Interviewer: How does a nanobody grip a surface where arginines and a lysine surround a few hydrophobic side chains? That is the problem at this site on a SprT family zinc-dependent metalloprotease from Gammaproteobacteria.

The target sequence is: MFKRLFSPAHRPAIQGTTVAQCIPATRAQEEAQIHLESACLRAEAVLGIQVPRPALSFKLRGRCAGMAHLQENRMRLNAVLLEENPQVFFTEVIPHELCHLLAYRQHGRVAPHGREWQALMRGVFGLAPRTTHSLDTQSVSRSVDYRCGCGTVPLSIRRHNKVVRGQSQYLCRRCGQRLSAA

The starting nanobody, numbered sequentially along its chain, is: EVQLVESGGGVVQPGRSLRLSCAASGFTFSRYSMHWVRQAPGKGLEWIGNIDRIGKKDYNPSLKSLVTISRDDSTNTLYLQMNSLRAEDTAIYYCAREGIDDEFFYFFYELDYWGKGTLVTVSS

Computed backbone of the complex, before any changes:
């Protein structure tokens, strides 16, 4: 479907709205902006809504391919992984992150990979709703067990470090108690 | 600098109502989910509820019939209305901002900035 929109023989005008908040440094970054715009247009057509265009940047580092910032309506993509794997970004990473933003807009705070997100992945993009991208590494992140009145749950090392540094506290959505290290 | 300042606490008789305020500054208030949390003497923190950026509210089920959270984005103010107060509602009441979480777990809230709290004492 979208290939026809970008063929040399037929290119629809991009009217009034741009996705780009950051000047692309590479062809893959330029194409990512085009694919995000195409994904937003597809979501608008399928859902019958206006989609505020996310701010897009390419400054994400580490092992994570993409990240959605729900409250800021922002998408960060990993520049290194994008250059190495552009088609996976265009077909998988960008729709995955956009669906988080769409789920938040449509439903507020819901489970990140819950039924609302899954319905958007399938219904808008025809994608299997996997909780990880195909680019996720074989390395398994360590976690630290925390507990509340409901039991024990792992926090990622990143979240654990925020607790240790006094930068954040975590409260259980079910019982309302603070999580503490087990 | 992010600041959250609670006010409206004090001594109140059982059965009365009380409205707390939280004045926010140093950030774009309208873009954040905001929370109320309390701590009774000698007890742990107890989450009261939140209100997200689009006004959707969520409450601790044990408190849901007793409290109402609201926000006024034009004045950067978060509110907590409490009704039918009892002695067990004596606590320090905190306003807290929900942190930005790129891959948020559904089961937990991350609270990054907190006010100093306002003391509510329910006593006859």
């Amino acid at each position: 479907m979208f290939k026809r929109l970008f063929s040399p023989a037929h290119r629809p005008a991009i009217q009034g709205t741009t996705v780009a908040q950051c000047i692309p440094a590479t062809r893959a970054q330029e194409e990512a902006q085009i694919h995000l715009e195409s994904a937003c247009l597809r979501a608008e057509a399928v859902l019958g809504i206006q989609v505020p265009r996310p701010a897009l940047s390419f400054k994400l580092r580490g092992r994570c391919a993409g990240m959605a910032h729900l409250q800021e309506n922002r998408m960060r993509l990993n520049a290194v992984l994008l250059e190495e794997n552009p088609q996976v970004f265009f077909t998988e990473v960008i729709p995955h992150e956009l669906c988080h933003l769409l789920a938040y807009r449509q439903h507020g705070r819901v489970a990140p990979h819950g039924r609302e997100w899954q319905a958007l992945m399938r219904g808008v993009f025809g994608l299997a709703p996997r909780t990880t991208h195909s680019l996720d590494t074989q390395s398994v992140s360590r976690s630290v067990d925390y507990r509340c009145g409901c039991g024990t749950v792992p926090l990622s090392i990143r979240r654990h470090n925020k607790v240790v540094r006094g930068q954040s506290q975590y409260l259980c959505r079910r019982c309302g108690q603070r999580l503490s290290a087990a | 600098e992010v600041q959250l300042v609670e006010s409206g606490g004090g001594v109140v008789q059982p059965g009365r109502s009380l409205r707390l305020s939280c004045a926010a500054s140093g950030f774009t208030f309208s873009r954040y989910s905001m929370h109320w949390v309390r701590q009774a003497p000698g007890k742990g923190l107890e989450w009261i509820g939140n209100i997200d950026r689009i006004g959707k509210k969520d409450y601790n089920p044990s408190l849901k019939s007793l409290v109402t959270i609201s926000r006024d984005d034009s004045t950067n103010t978060l509110y907590l209305q409490m009704n039918s107060l009892r002695a067990e509602d004596t606590a320090i009441y905190y306003c807290a901002r929900e942190g930005i979480d790129d891959e948020f777990f559904y089961f937990f809230y991350e609270l990054d900035y907190w006010g100093k709290g306002t003391l509510v004492t329910v006593s006859s």

Designer: Every structure and effect here comes from computational prediction of the interface, not from measurement. Each trial is compared with the parent sequence, the best design so far.

Interviewer: What does F108->I/D112->Y do in CDR3?

Designer: Predicted affinity decreases. Binder F108 rests against target V153 and L179, while binder D112 only grazes the surface. The variant cannot be placed reliably, so blaming the lost ring is only an inference.

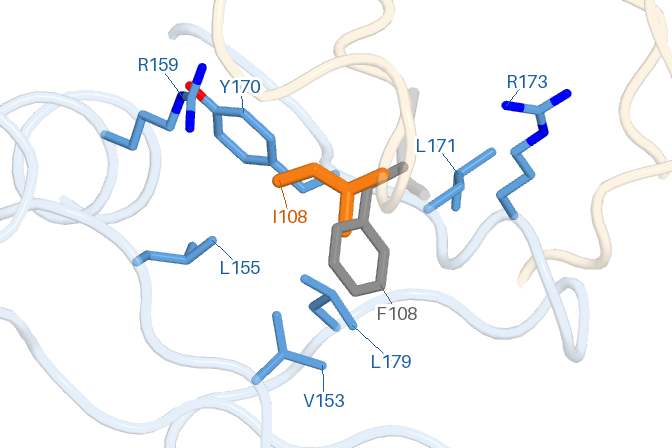
F108->I near target V153, Y170 and L179, with the old side chain gray, the new one orange and target residues blue. The close-ups each come from a single predicted structure, whose polar contacts are dashed; the discussion ignores those that don't recur across predictions.

Interviewer: And R31->D/Y109->A?

Designer: Predicted affinity is about unchanged, so the parent sequence stays. Binder R31 in CDR1 is peripheral. Alanine at 109 loses the ring's contact with target R173 but keeps the backbone hydrogen bond to target L171. The pose shifts, and binder W47, N50 and E98 engage that arginine, perhaps compensating.

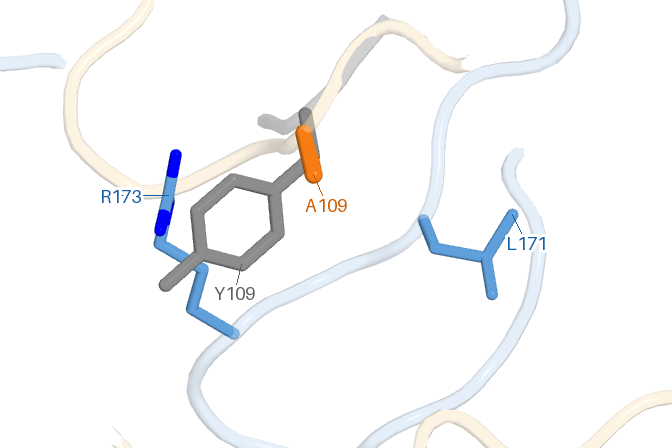
Y109->A beside target L171 and R173, with the old binder laid onto the new pose.

Interviewer: What about D58->E/E103->A?

Designer: Predicted affinity increases, and both substitutions carry forward. In CDR2, glutamate's extra carbon plausibly supplies the reach for a new salt bridge to target R173. Alanine at 103 gives up a backbone hydrogen bond to target R159. Neither substitution can be credited alone.

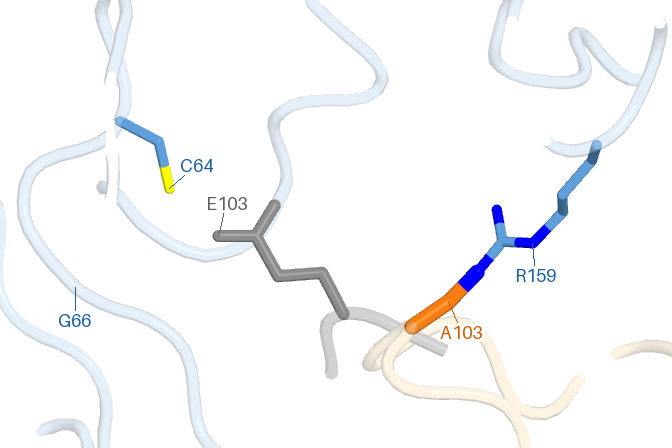
E103->A near target C64, G66 and R159.

Interviewer: How does D102->Q/F107->I fare?

Designer: It decreases predicted affinity. The glutamine meets target L70, and the isoleucine meets target V153 while keeping its backbone bond to target R173. However, the binder shifts, separating its V37 from target L171 and its F104 from target P112, which may outweigh the gains.

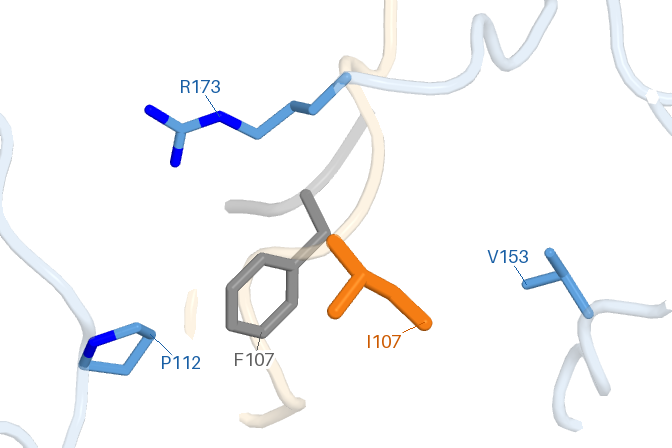
F107->I with target P112, V153 and R173.

Interviewer: And F107->D/L111->I?

Designer: Predicted affinity increases, making this the parent sequence. Both positions keep their backbone bonds, to target R173 and Q169 respectively. Target L171 still touches binder residue 111 and trades binder V37 for Y109, while binder F108 leaves target L179. Aspartate may suit the positive surroundings, but the contacts offer no clear explanation.

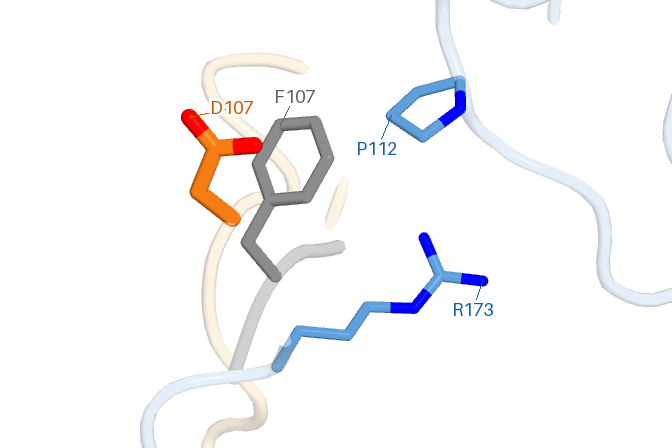
F107->D beside target P112 and R173.

Interviewer: What happens with F104->Y/Y109->A?

Designer: Predicted affinity holds roughly level, and neither is kept. Either ring at binder position 104 only skims the target. Alanine at 109 again preserves the backbone bond to target L171, and in a shifted pose binder W47 and E98 again take up target R173.

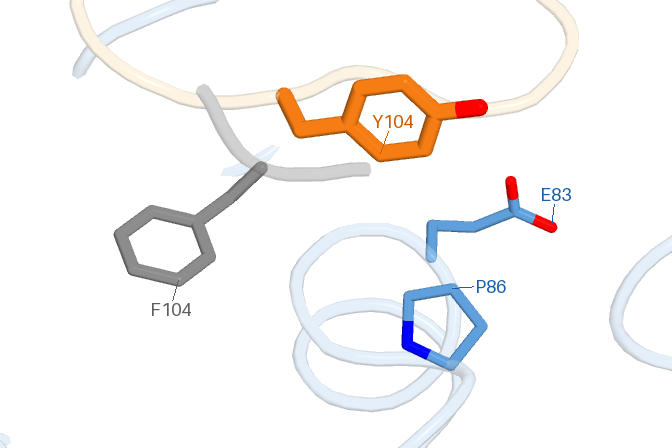
F104->Y near target E83 and P86, with the old binder laid onto the new pose.

Interviewer: What about R53->Q/E110->Q?

Designer: That pair decreases predicted affinity. Binder Q53 gains a contact with target G62. Binder Q110 retains its contacts with target S168 and Y170, but a neutral amide cannot keep the salt bridge to target K162. The lost charge is a likely cause, though the pose and binder F108's packing also change.

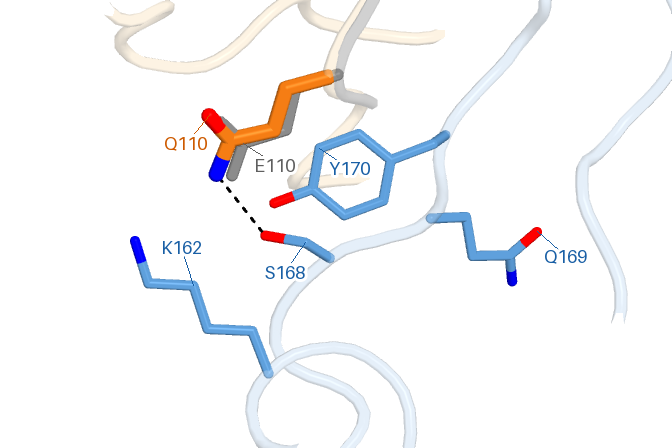
E110->Q with target K162, S168 and Y170, with the old binder laid onto the new pose.

Interviewer: And A103->G by itself?

Designer: Predicted affinity increases, so glycine joins the parent sequence. Alanine lies against target M67, whereas glycine hardly reaches it. Contacts don't explain the gain; glycine may let the loop adopt a more comfortable backbone shape.

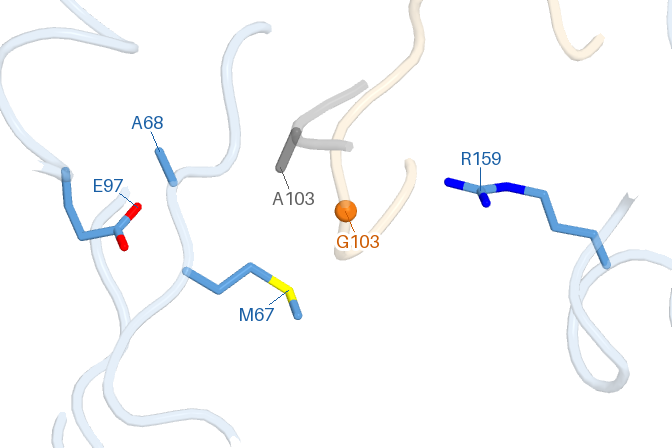
A103->G near target M67, A68 and R159.

Interviewer: What does I54->V/Y109->W do?

Designer: Predicted affinity decreases. Binder position 54 has little contact either way. Tryptophan keeps the backbone bond to target L171 and adds target C172, but loses target R109 as the pose moves. Since alanine appears tolerated here, excess bulk may be the trouble.

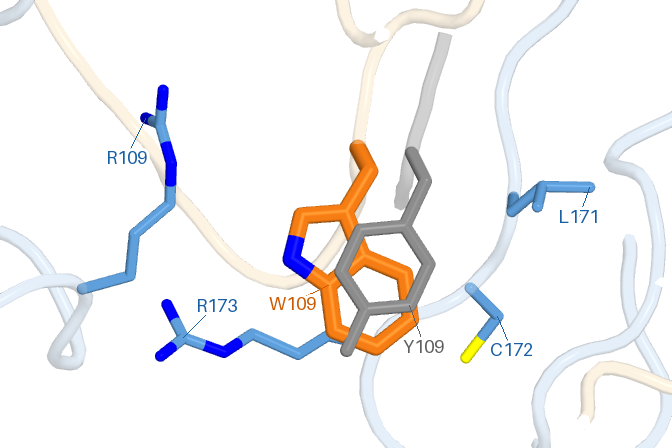
Y109->W among target R109, L171, C172 and R173.

Interviewer: How about F105->D/I111->L?

Designer: The result is a decrease in predicted affinity. Binder F105 lies against target L70, Q71 and R109, and aspartate loses those contacts. Leucine at 111 keeps isoleucine's partners. In the shifted pose, framework V37 and W47 gain contact with target L171 while binder Y109 stops packing there. Either substitution could contribute.

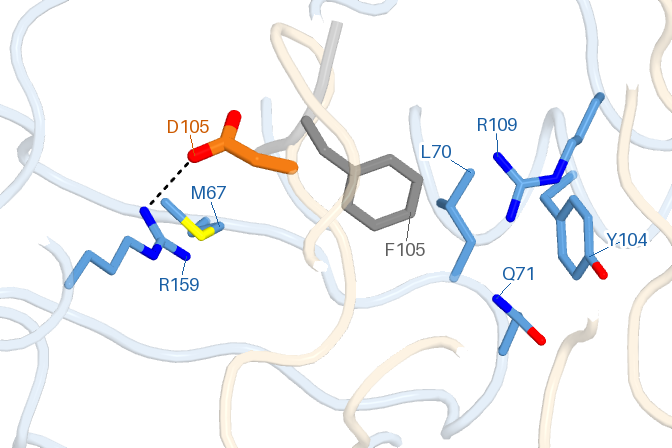
F105->D near target L70, Q71 and R109.

Interviewer: And F104->Y/Y106->D?

Designer: Predicted affinity decreases. In the current parent sequence, binder F104 touches target H100 and P112, and binder Y106 covers target V110, A111 and P112. That packing fades as the pose shifts, along with backbone hydrogen bonds to target R159 and R173. F104->Y appeared in a neutral pair earlier, which tentatively points to the aspartate.

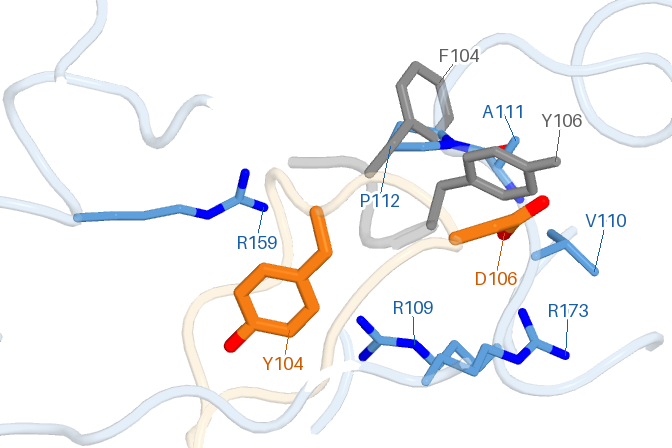
F104->Y/Y106->D near target P112, R159 and R173, with the old binder laid onto the new pose.

Interviewer: What about F108->I/I111->L?

Designer: Predicted affinity decreases sharply. Binder F108 nestles among target V153, L155, R159 and Y170, and the variant has no trustworthy pose. A smaller, branched side chain probably fills that patch poorly, although I111->L also appears in another unfavorable pair.

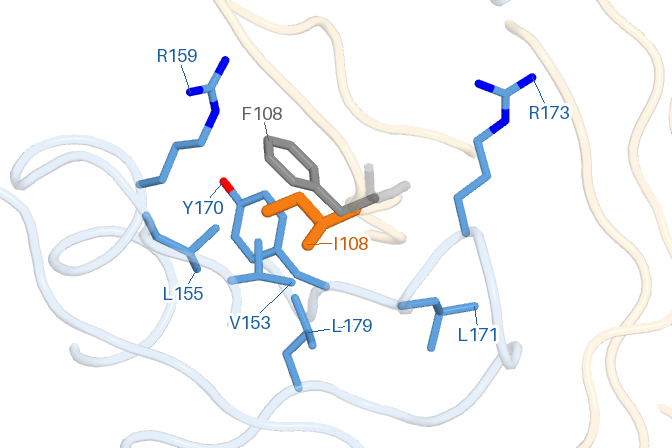
F108->I among target V153, L155, R159 and Y170, with the variant laid onto the earlier pose.

Interviewer: How does I54->D/E110->W compare?

Designer: It brings a large decrease in predicted affinity. The variant's placement is too uncertain to read contacts from. Binder I54 is marginal, whereas binder E110 pairs with target K162 and hydrogen-bonds to target S168, so replacing that charge with a bulky ring is the likelier cause.

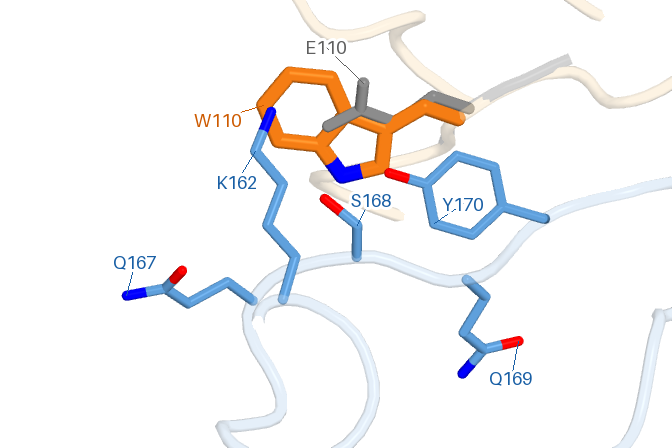
E110->W beside target K162, S168 and Y170, with the variant laid onto the earlier pose.

Interviewer: And F104->S/Y106->I?

Designer: Predicted affinity decreases steeply. Both rings go, along with their packing around target P112 and the backbone hydrogen bonds at those positions. The binder moves and its E58 loses target R173. Binder F108 gains target L179, apparently too little compensation.

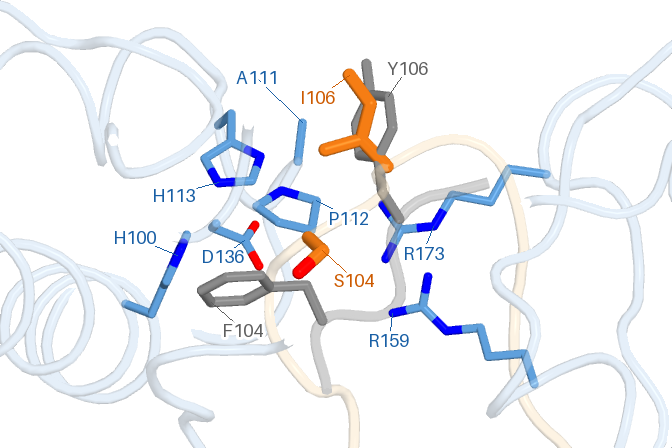
F104->S/Y106->I near target H100, A111, P112 and R173.

Interviewer: What happens with F105->D/Y106->P?

Designer: Predicted affinity increases, and both are kept. The two rings' packing and binder E58's salt bridge are lost, but the pose rearranges. Binder D105 hydrogen-bonds to target Y104 and makes a backbone bond to target R173. Binder D102 gains a salt bridge to target K162, and both it and binder G103 form backbone bonds to target R159. Because F105->D fares worse alongside I111->L, context seems to matter: proline may restrain the loop in a shape that suits these polar contacts.

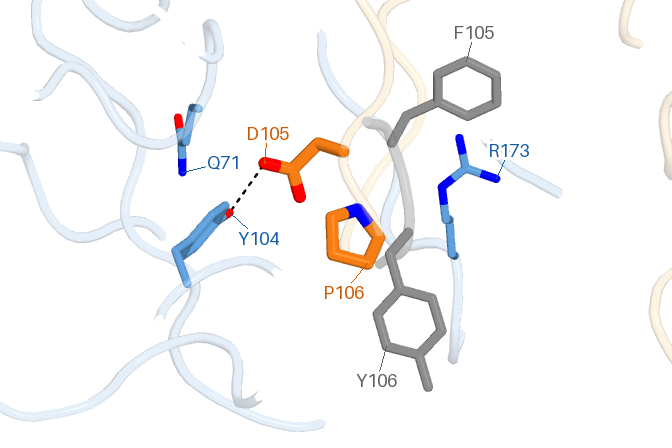
F105->D/Y106->P near target Q71, Y104 and R173, with the old binder laid onto the new pose.

Interviewer: Which design ranks highest overall?

Designer: That one, carrying D58->E/E103->G/F105->D/Y106->P/F107->D/L111->I. Its predicted affinity is far above the start's, and its modelled interface is moderately confident.

Its sequence is: EVQLVESGGGVVQPGRSLRLSCAASGFTFSRYSMHWVRQAPGKGLEWIGNIDRIGKKEYNPSLKSLVTISRDDSTNTLYLQMNSLRAEDTAIYYCAREGIDDGFDPDFYEIDYWGKGTLVTVSS

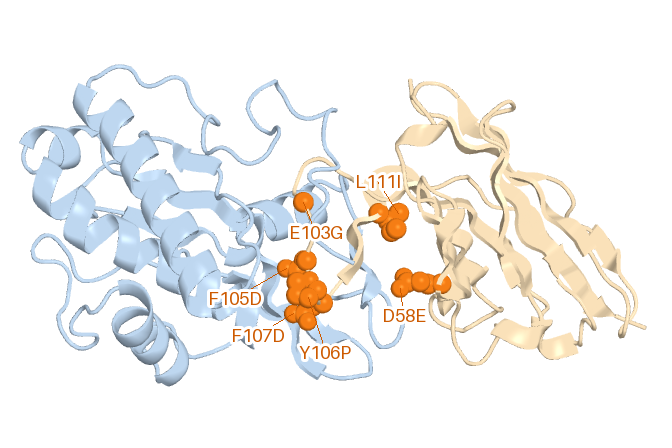
The whole final complex, with the target pale blue, the binder pale orange and side chains that differ from the start as orange spheres.

Interviewer: So what does this target want from a binder?

Designer: The predictions favor a CDR3 whose backbone at 107, 109 and 111 pairs with target R173, L171 and Q169, surrounded by well-placed acids. Binder D102 meets target R158, R159 and K162; binder D107 meets target R109 and R174; and binder E110 meets target R159 and K162.

They also favor binder F108 in the patch around target V153 and Y170, isoleucine at 111 against target L171, glycine at 103, and the binder's D105 and P106 together. Framework L45, W47 and W114 add packing.

Binder position 109 appears to tolerate alanine better than tryptophan. Above all, the predictions argue against removing the charge at 110, replacing the ring at 108, or stripping aromatics from 104 to 106 without new contacts to make up for them.